Redesigning a nanobody against a URO-D domain protein

The target is a uroporphyrinogen decarboxylase (URO-D) domain-containing protein from Chloroflexota.

Target sequence: MISPTIFENFVAPYDADLIAAAHEAGQRIVYHTCGGMMPILETIAAMQPDAMETFTPKAMGGDVRLAEAKRRIGDKVCMIGSFDQFHNFMNCSEADTRAAVRRAFADAGEGGGFILSPSDHFFDADPTLIAAFADEARACVYN

Starting nanobody, numbered sequentially along its chain: QVQLQESGGGLVQAGGSLRLSCAASGNTRGIYVMGWYRQAPGKEREFVAAINNRDMTFYADSVKGRFTISRDNAKNTVYLQMNSLKPEDTAVYYCASYGRLYWGQGTQVTVSS

The predicted pose of the binder on its target:
Amino acid sequence: MISPTIFENFVAPYDADLIAAAHEAGQRIVYHTCGGMMPILETIAAMQPDAMETFTPKAMGGDVRLAEAKRRIGDKVCMIGSFDQFHNFMNCSEADTRAAVRRAFADAGEGGGFILSPSDHFFDADPTLIAAFADEARACVYN
Amino acid sequence: QVQLQESGGGLVQAGGSLRLSCAASGNTRGIYVMGWYRQAPGKEREFVAAINNRDMTFYADSVKGRFTISRDNAKNTVYLQMNSLKPEDTAVYYCASYGRLYWGQGTQVTVSS
């Protein structure tokens, strides 16, 4: 996890300039961070990337509380990610997978601007759970 | 080159108010965000508030509803109005810019209970 001081002194200045340059070139940009996001959410959002990712949950080693992140910055930047594919694409029931999808949309779906996505790559997923994820996500309705 | 000069810090009773100012001098071309960060002894620096070149404002949850960031483009100055101050707001407050990185020297805010 990068400290807020290290992020603010050494990372954010370059990222802000890169985002501005991308926009001047007519491009959209997704801002990716690894490690802790919660202390730096607003600093990133103020730079106005078109979206932020991956909002990695605690069960996968991140620090994100999705509903809190949505409340703090979700009306100002598109949010992508948050789904714990390690625990919900294998070794669980289809009902468990569907409940995890519904929880993510309950946490971040209101108002739109949220794209549910796995938080990392995966290989050993159960195809029926992936299908359940997709089916349940299509049933979730933004307000 | 840009220099950021903070002012307005001091000692205040809980429940009181202070207004911090951050005056930017020099060539401000390429600065897209101005903001305030704070650092209490023994803690990491934390975000307080920011305003960008589209006049969007951002606040840390701990200060939302109590602090207001604004700017005066004619004076190249950003303000932080701090109301309903609490002892946990005690910190050195730093002004910062992004697009081109500059930091002020910091101004002490002390809130007594």

All structures and outcomes here are computed, not measured by experiment.

The first trial, Arg54Tyr + Phe58Trp in CDR2, is predicted to lower affinity sharply. Originally, Arg54 hydrogen-bonds to the target's Gln48, and Phe58 rests against its Ala45, Ala46 and Lys76. The variant cannot be placed reliably on the target, so neither substitution can be singled out. The starting design remains the running best.

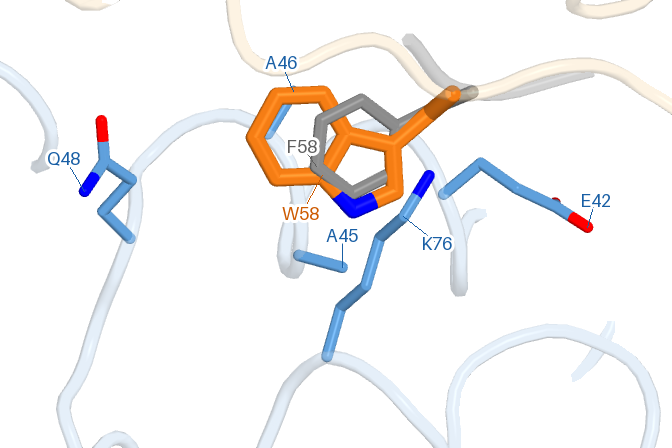
Phe58Trp near the target's Ala45, Ala46 and Lys76, with the old side chain in gray, the new one in orange and target residues in blue. Each close-up shows one of several predicted models, with close polar atoms joined by dashes; the text follows the consensus of the predictions, so the two can differ.

With Leu101Pro in CDR3, the modelled interaction is reinforced. Leucine lies against the target's Asn9 and Pro13, while proline meets Pro13 and Tyr14. Nearby, the nanobody's Tyr98 reaches the target's Thr43, and its Gly99 gains a backbone-to-backbone hydrogen bond with Pro13. Proline restricts the backbone and may hold the loop in a shape that suits this helical surface. It is carried forward.

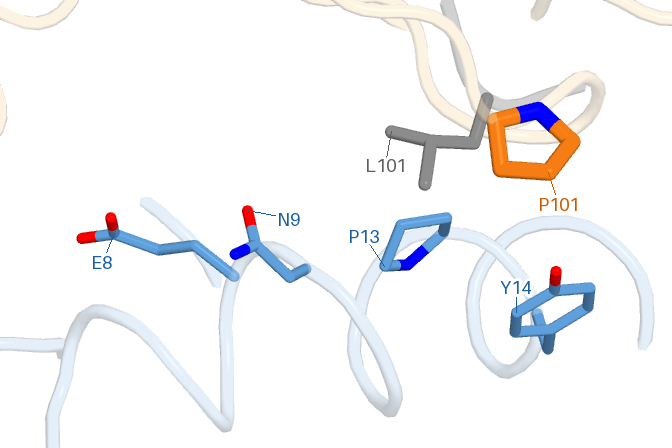
Leu101Pro beside the target's Asn9, Pro13 and Tyr14.

Set against the running best, Tyr32Val in CDR1 shows superior predicted binding. The contact moves from the target's Ala20 to Ala16, one helical turn away. A compact nonpolar side chain plausibly sits more snugly on this alanine surface than a large ring does. Valine is kept.

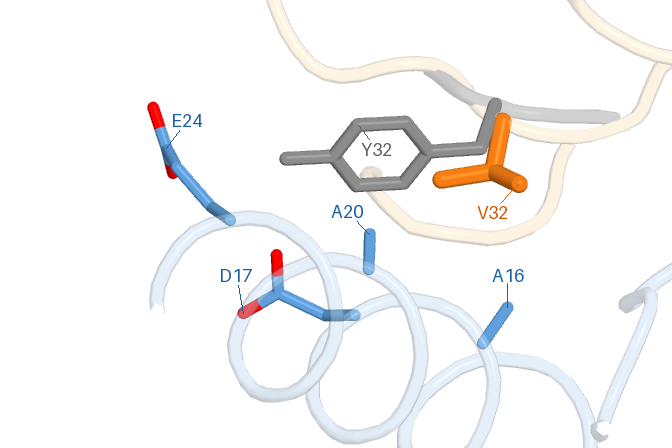
Tyr32Val near the target's Ala16 and Ala20.

Swapping in Val32Arg + Arg54Lys impairs computed binding. Arg32 trades the target's Ala16 for Ala20 and a salt bridge with Glu24. The shorter Lys54 only grazes Gln48, losing arginine's hydrogen bond, and the nanobody's Val33 leaves the target's Met47. Either substitution could be responsible, and the new salt bridge does not make up the difference. Both are dropped.

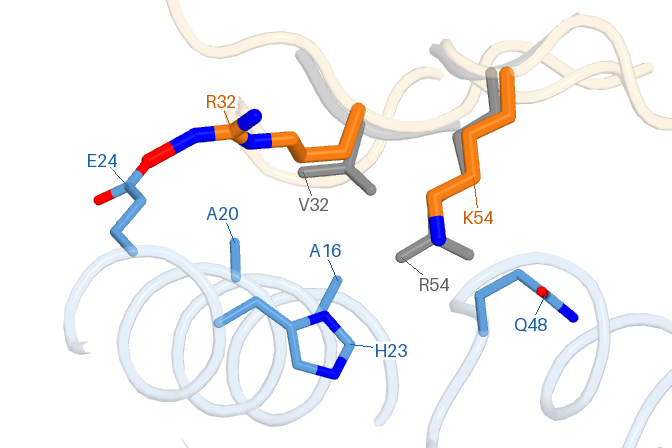
Val32Arg + Arg54Lys with the target's Ala16, Ala20, Glu24 and Gln48.

The sequence containing Pro101Arg is expected to bind much more loosely. Arginine touches the target's Asn9 and Pro13, as leucine did, but gives up Tyr14. The nanobody also loses the Gly99 backbone bond and Val32's contact with Ala16. This supports the idea that proline organizes its surroundings, and Pro101 stays.

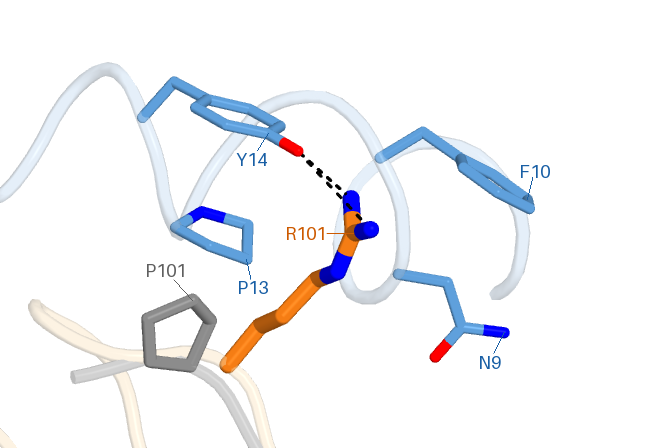
Pro101Arg beside the target's Asn9, Pro13 and Tyr14.

The Tyr59Arg + Tyr98Phe variant is predicted to bind more tightly than the running best. Position 59, in CDR2, only brushes the target's Glu42 with either residue. Phe98 keeps tyrosine's contacts with the target's Ala12, Pro13 and Thr43. Removing a hydroxyl could suit this largely nonpolar patch, but the unchanged contacts do not reveal which substitution helps. Both are carried forward.

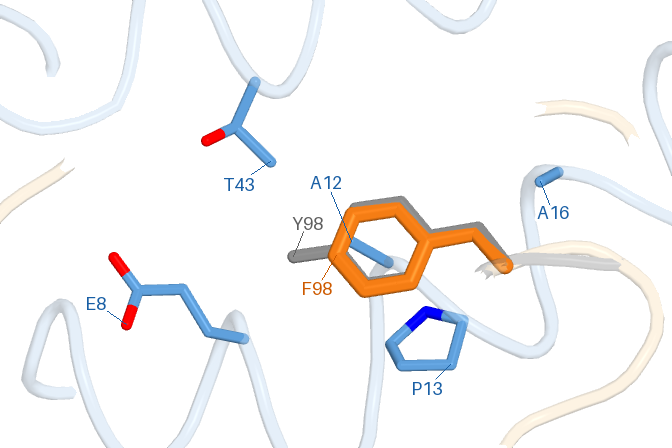
Tyr98Phe among the target's Ala12, Pro13 and Thr43.

Phe98Arg comes out as strongly affinity-lowering in the prediction. The ring that covered the target's Ala12, Pro13 and Thr43 gives way to a flexible, charged chain, and no dependable binding arrangement emerges. Burying a charge there is probably costly, so phenylalanine is retained.

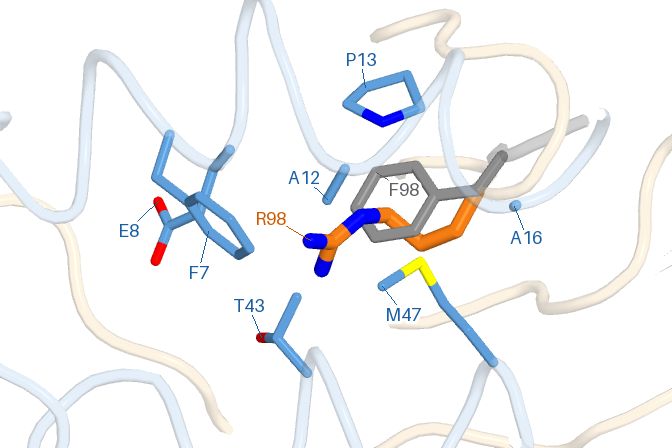
Phe98Arg laid onto the earlier design's pose, near the target's Ala12, Pro13 and Thr43.

Arg100Lys leaves the modelled interaction essentially undisturbed. This CDR3 arginine has only a glancing contact with the target's Asp17, and lysine has no persistent partner. The side chain seems to contribute little, and the running best keeps Arg100.

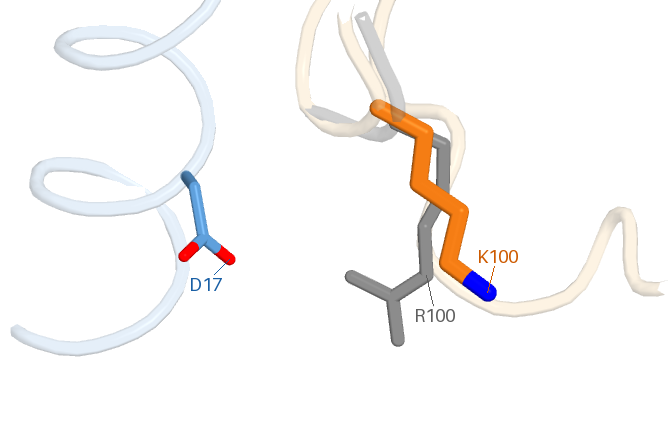
Arg100Lys near the target's Asp17.

Compared with the running best, Arg59Gly is about indistinguishable in predicted binding. Both residues make only marginal contact with the target's Glu42. Since the whole side chain is dispensable, Phe98 is the likelier source of the earlier joint gain. Arg59 stays.

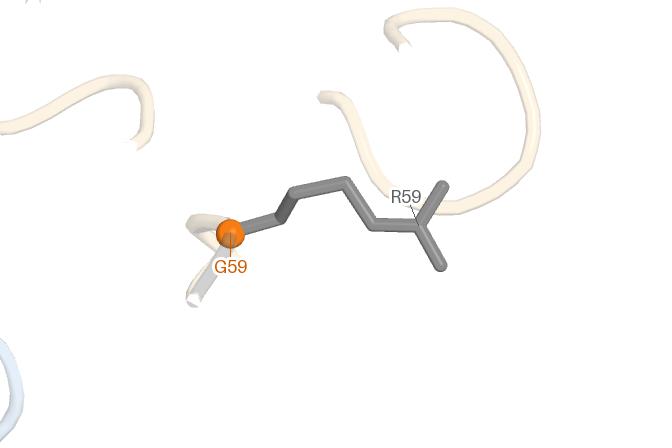
Arg59Gly, with no target residue close enough to be drawn.

Introducing Phe98Ala severely impairs computed binding. Alanine just skims the target's Ala12, Pro13 and Ala16 and no longer reaches Thr43. Elsewhere, the nanobody's Val32 loses Ala16, its Val33 loses Met47, and its framework Arg45 loses a salt bridge with Glu8. Being nonpolar is apparently not enough: the ring's bulk seems to seat the wider interface. Phe98 remains.

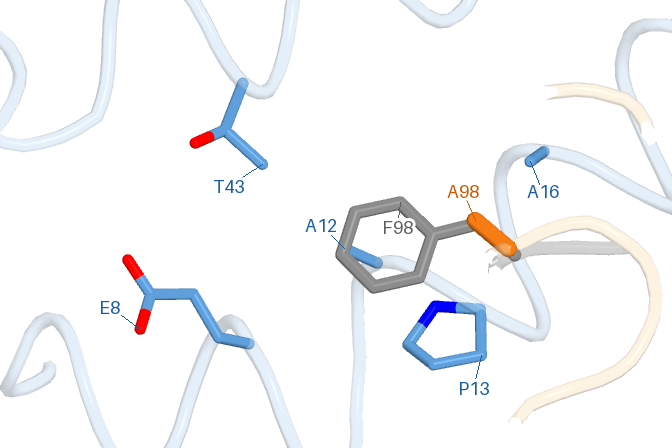
Phe98Ala among the target's Ala12, Pro13, Ala16 and Thr43.

The sequence with Thr57Asp is expected to bind about as tightly as before. This CDR2 position hydrogen-bonds to the target's Lys76 through its backbone, which aspartate does equally well. The added negative charge forms no salt bridge with that lysine, and threonine is retained.

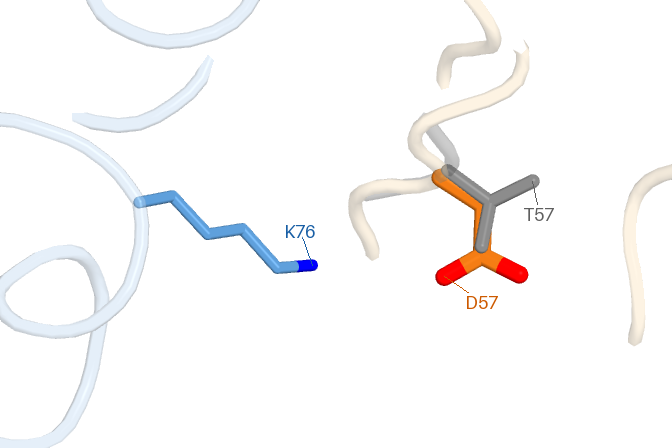
Thr57Asp next to the target's Lys76.

The Gly99Glu variant is predicted to bind far less tightly than the running best. Glycine bonds to the backbone of the target's Pro13, whereas the glutamate variant has no trustworthy placement. A side chain may crowd this close approach, and a negative one may also be repelled by the target's Asp17. It is discarded.

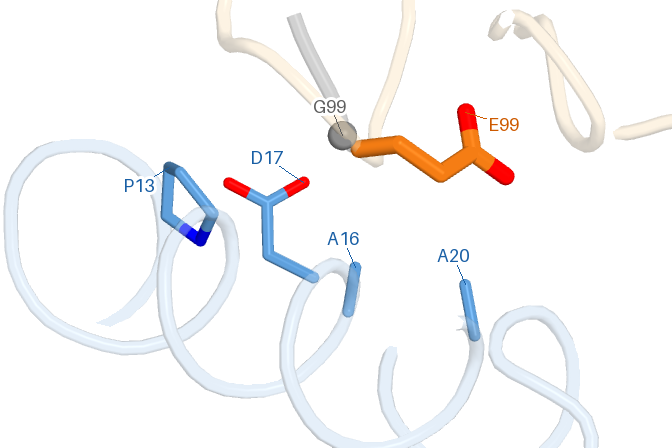
Gly99Glu near the target's Pro13, Ala16 and Asp17.

Gly99Arg registers as affinity-lowering in the model. Arginine replaces the backbone bond to the target's Pro13 with a salt bridge to Asp17, and the interface rearranges. The nanobody's Phe98, Arg100 and Tyr102 gain contacts with the target's Met47, Tyr14 and Glu8, respectively. However, its Arg45 loses Glu8 and Asn9, and its Arg54 loses a hydrogen bond to His23. The complementary charge apparently cannot repay those losses, so glycine stays.

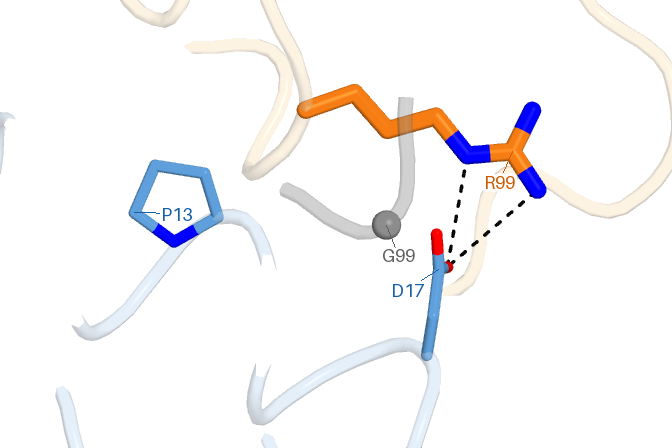
Gly99Arg near the target's Pro13 and Asp17, with the old binder laid onto the new pose.

With Gly99His, the predicted interaction is weakened. Histidine hydrogen-bonds to the target's Asp17, but the backbone bond to Pro13 again disappears. Acidic, basic and aromatic replacements all fall short, suggesting that glycine's small size or backbone freedom is what matters. Gly99 is kept.

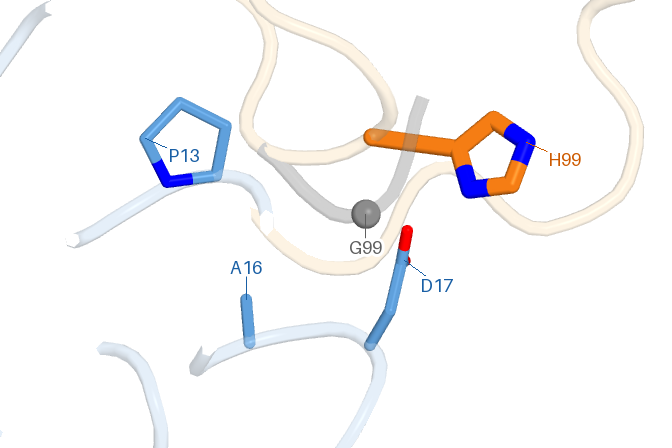
Gly99His near the target's Pro13 and Asp17.

Against the running best, Val33Arg in CDR1 shows far inferior predicted binding. Valine nestles against the target's Ala46 and Met47, while the arginine variant yields no reliable complex. A long, charged side chain probably fits poorly into this nonpolar spot, and valine remains.

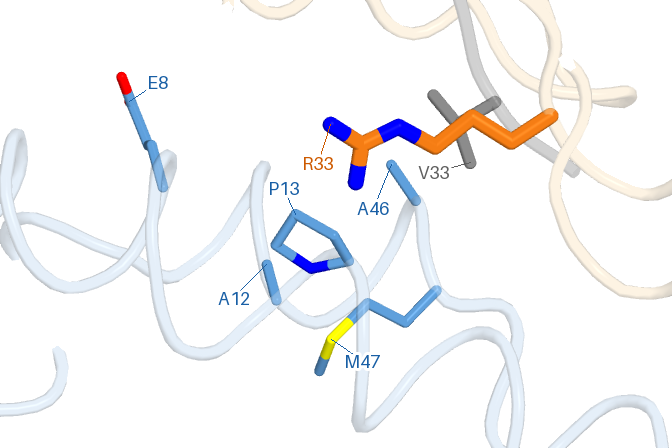
Val33Arg near the target's Ala46 and Met47.

Combining Gly99His + Pro101Tyr greatly impairs modelled binding. His99 again exchanges the target's Pro13 for Asp17. Tyr101 lies against the target's Asn9, Phe10 and Pro13 and hydrogen-bonds to the backbone of the first two, but leaves Tyr14. The nanobody's Val32, Val33 and Arg54 lose Ala16, Met47 and His23, respectively. The drop exceeds that for histidine alone, so replacing proline appears to add harm despite the new bonds. Neither substitution is kept.

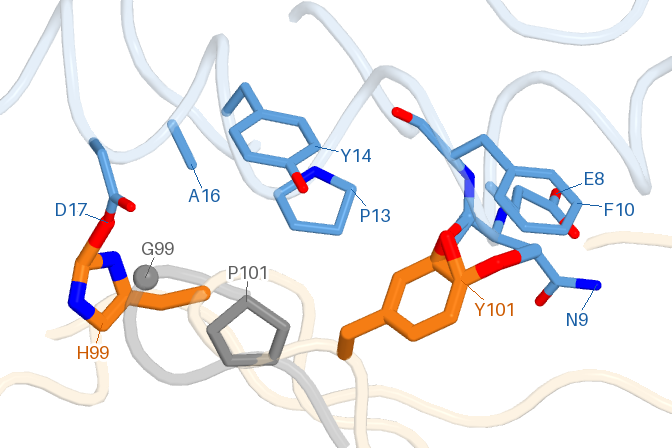
Gly99His + Pro101Tyr with the target's Asn9, Phe10, Pro13, Tyr14 and Asp17.

The sequence containing Phe98Tyr + Pro101Leu is expected to bind much more loosely. Both positions return to their starting residues. Tyr98 keeps the same target partners as phenylalanine, but Leu101 touches only Pro13, and the nanobody's Gly99 backbone bond vanishes. This mirrors the earlier gain from proline, though the restored hydroxyl may share the blame. The running best is unchanged.

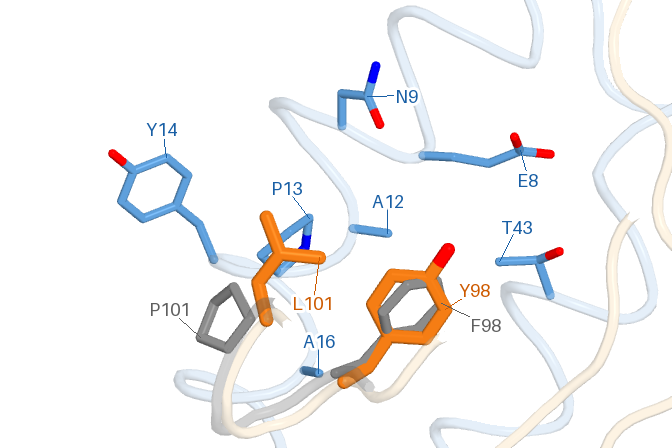
Phe98Tyr + Pro101Leu with the target's Ala12, Pro13, Tyr14 and Thr43.

The best design overall carries Tyr32Val + Tyr59Arg + Tyr98Phe + Leu101Pro. It is predicted to bind far better than the start, with a confidently modelled interface.

Final sequence: QVQLQESGGGLVQAGGSLRLSCAASGNTRGIVVMGWYRQAPGKEREFVAAINNRDMTFRADSVKGRFTISRDNAKNTVYLQMNSLKPEDTAVYYCASFGRPYWGQGTQVTVSS

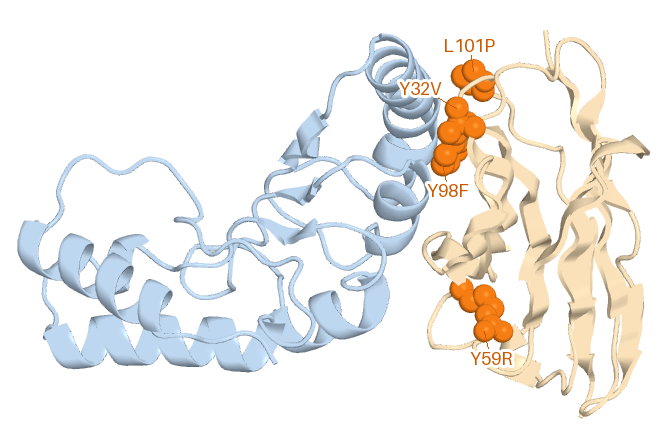
The final complex, with the target in pale blue, the nanobody in pale orange and side chains that differ from the start as orange spheres.

For this target, the predictions favor a CDR3 fitted closely around its Pro13. The nanobody does best with an aromatic ring at 98, probably phenylalanine, glycine at 99 for the backbone bond, and proline at 101 against the target's Pro13 and Tyr14. In CDR1, compact nonpolar valines at 32 and 33 suit the target's Ala16, Ala46 and Met47.

The nanobody's Arg54 and Phe58 look worth preserving, although they were never changed individually. Its framework Tyr37, Arg45 and Trp103 engage the target's Glu8, Asn9 and Thr43, and its Asp61 pairs with Arg71, but these went untested. Positions 57, 59 and 100 tolerate the substitutions tried without benefiting from them.

The predictions argue against arginine at nanobody positions 33, 98 or 101, against shrinking the ring at 98 to alanine, and against trading the backbone bond at 99 for a side-chain bond to the target's Asp17.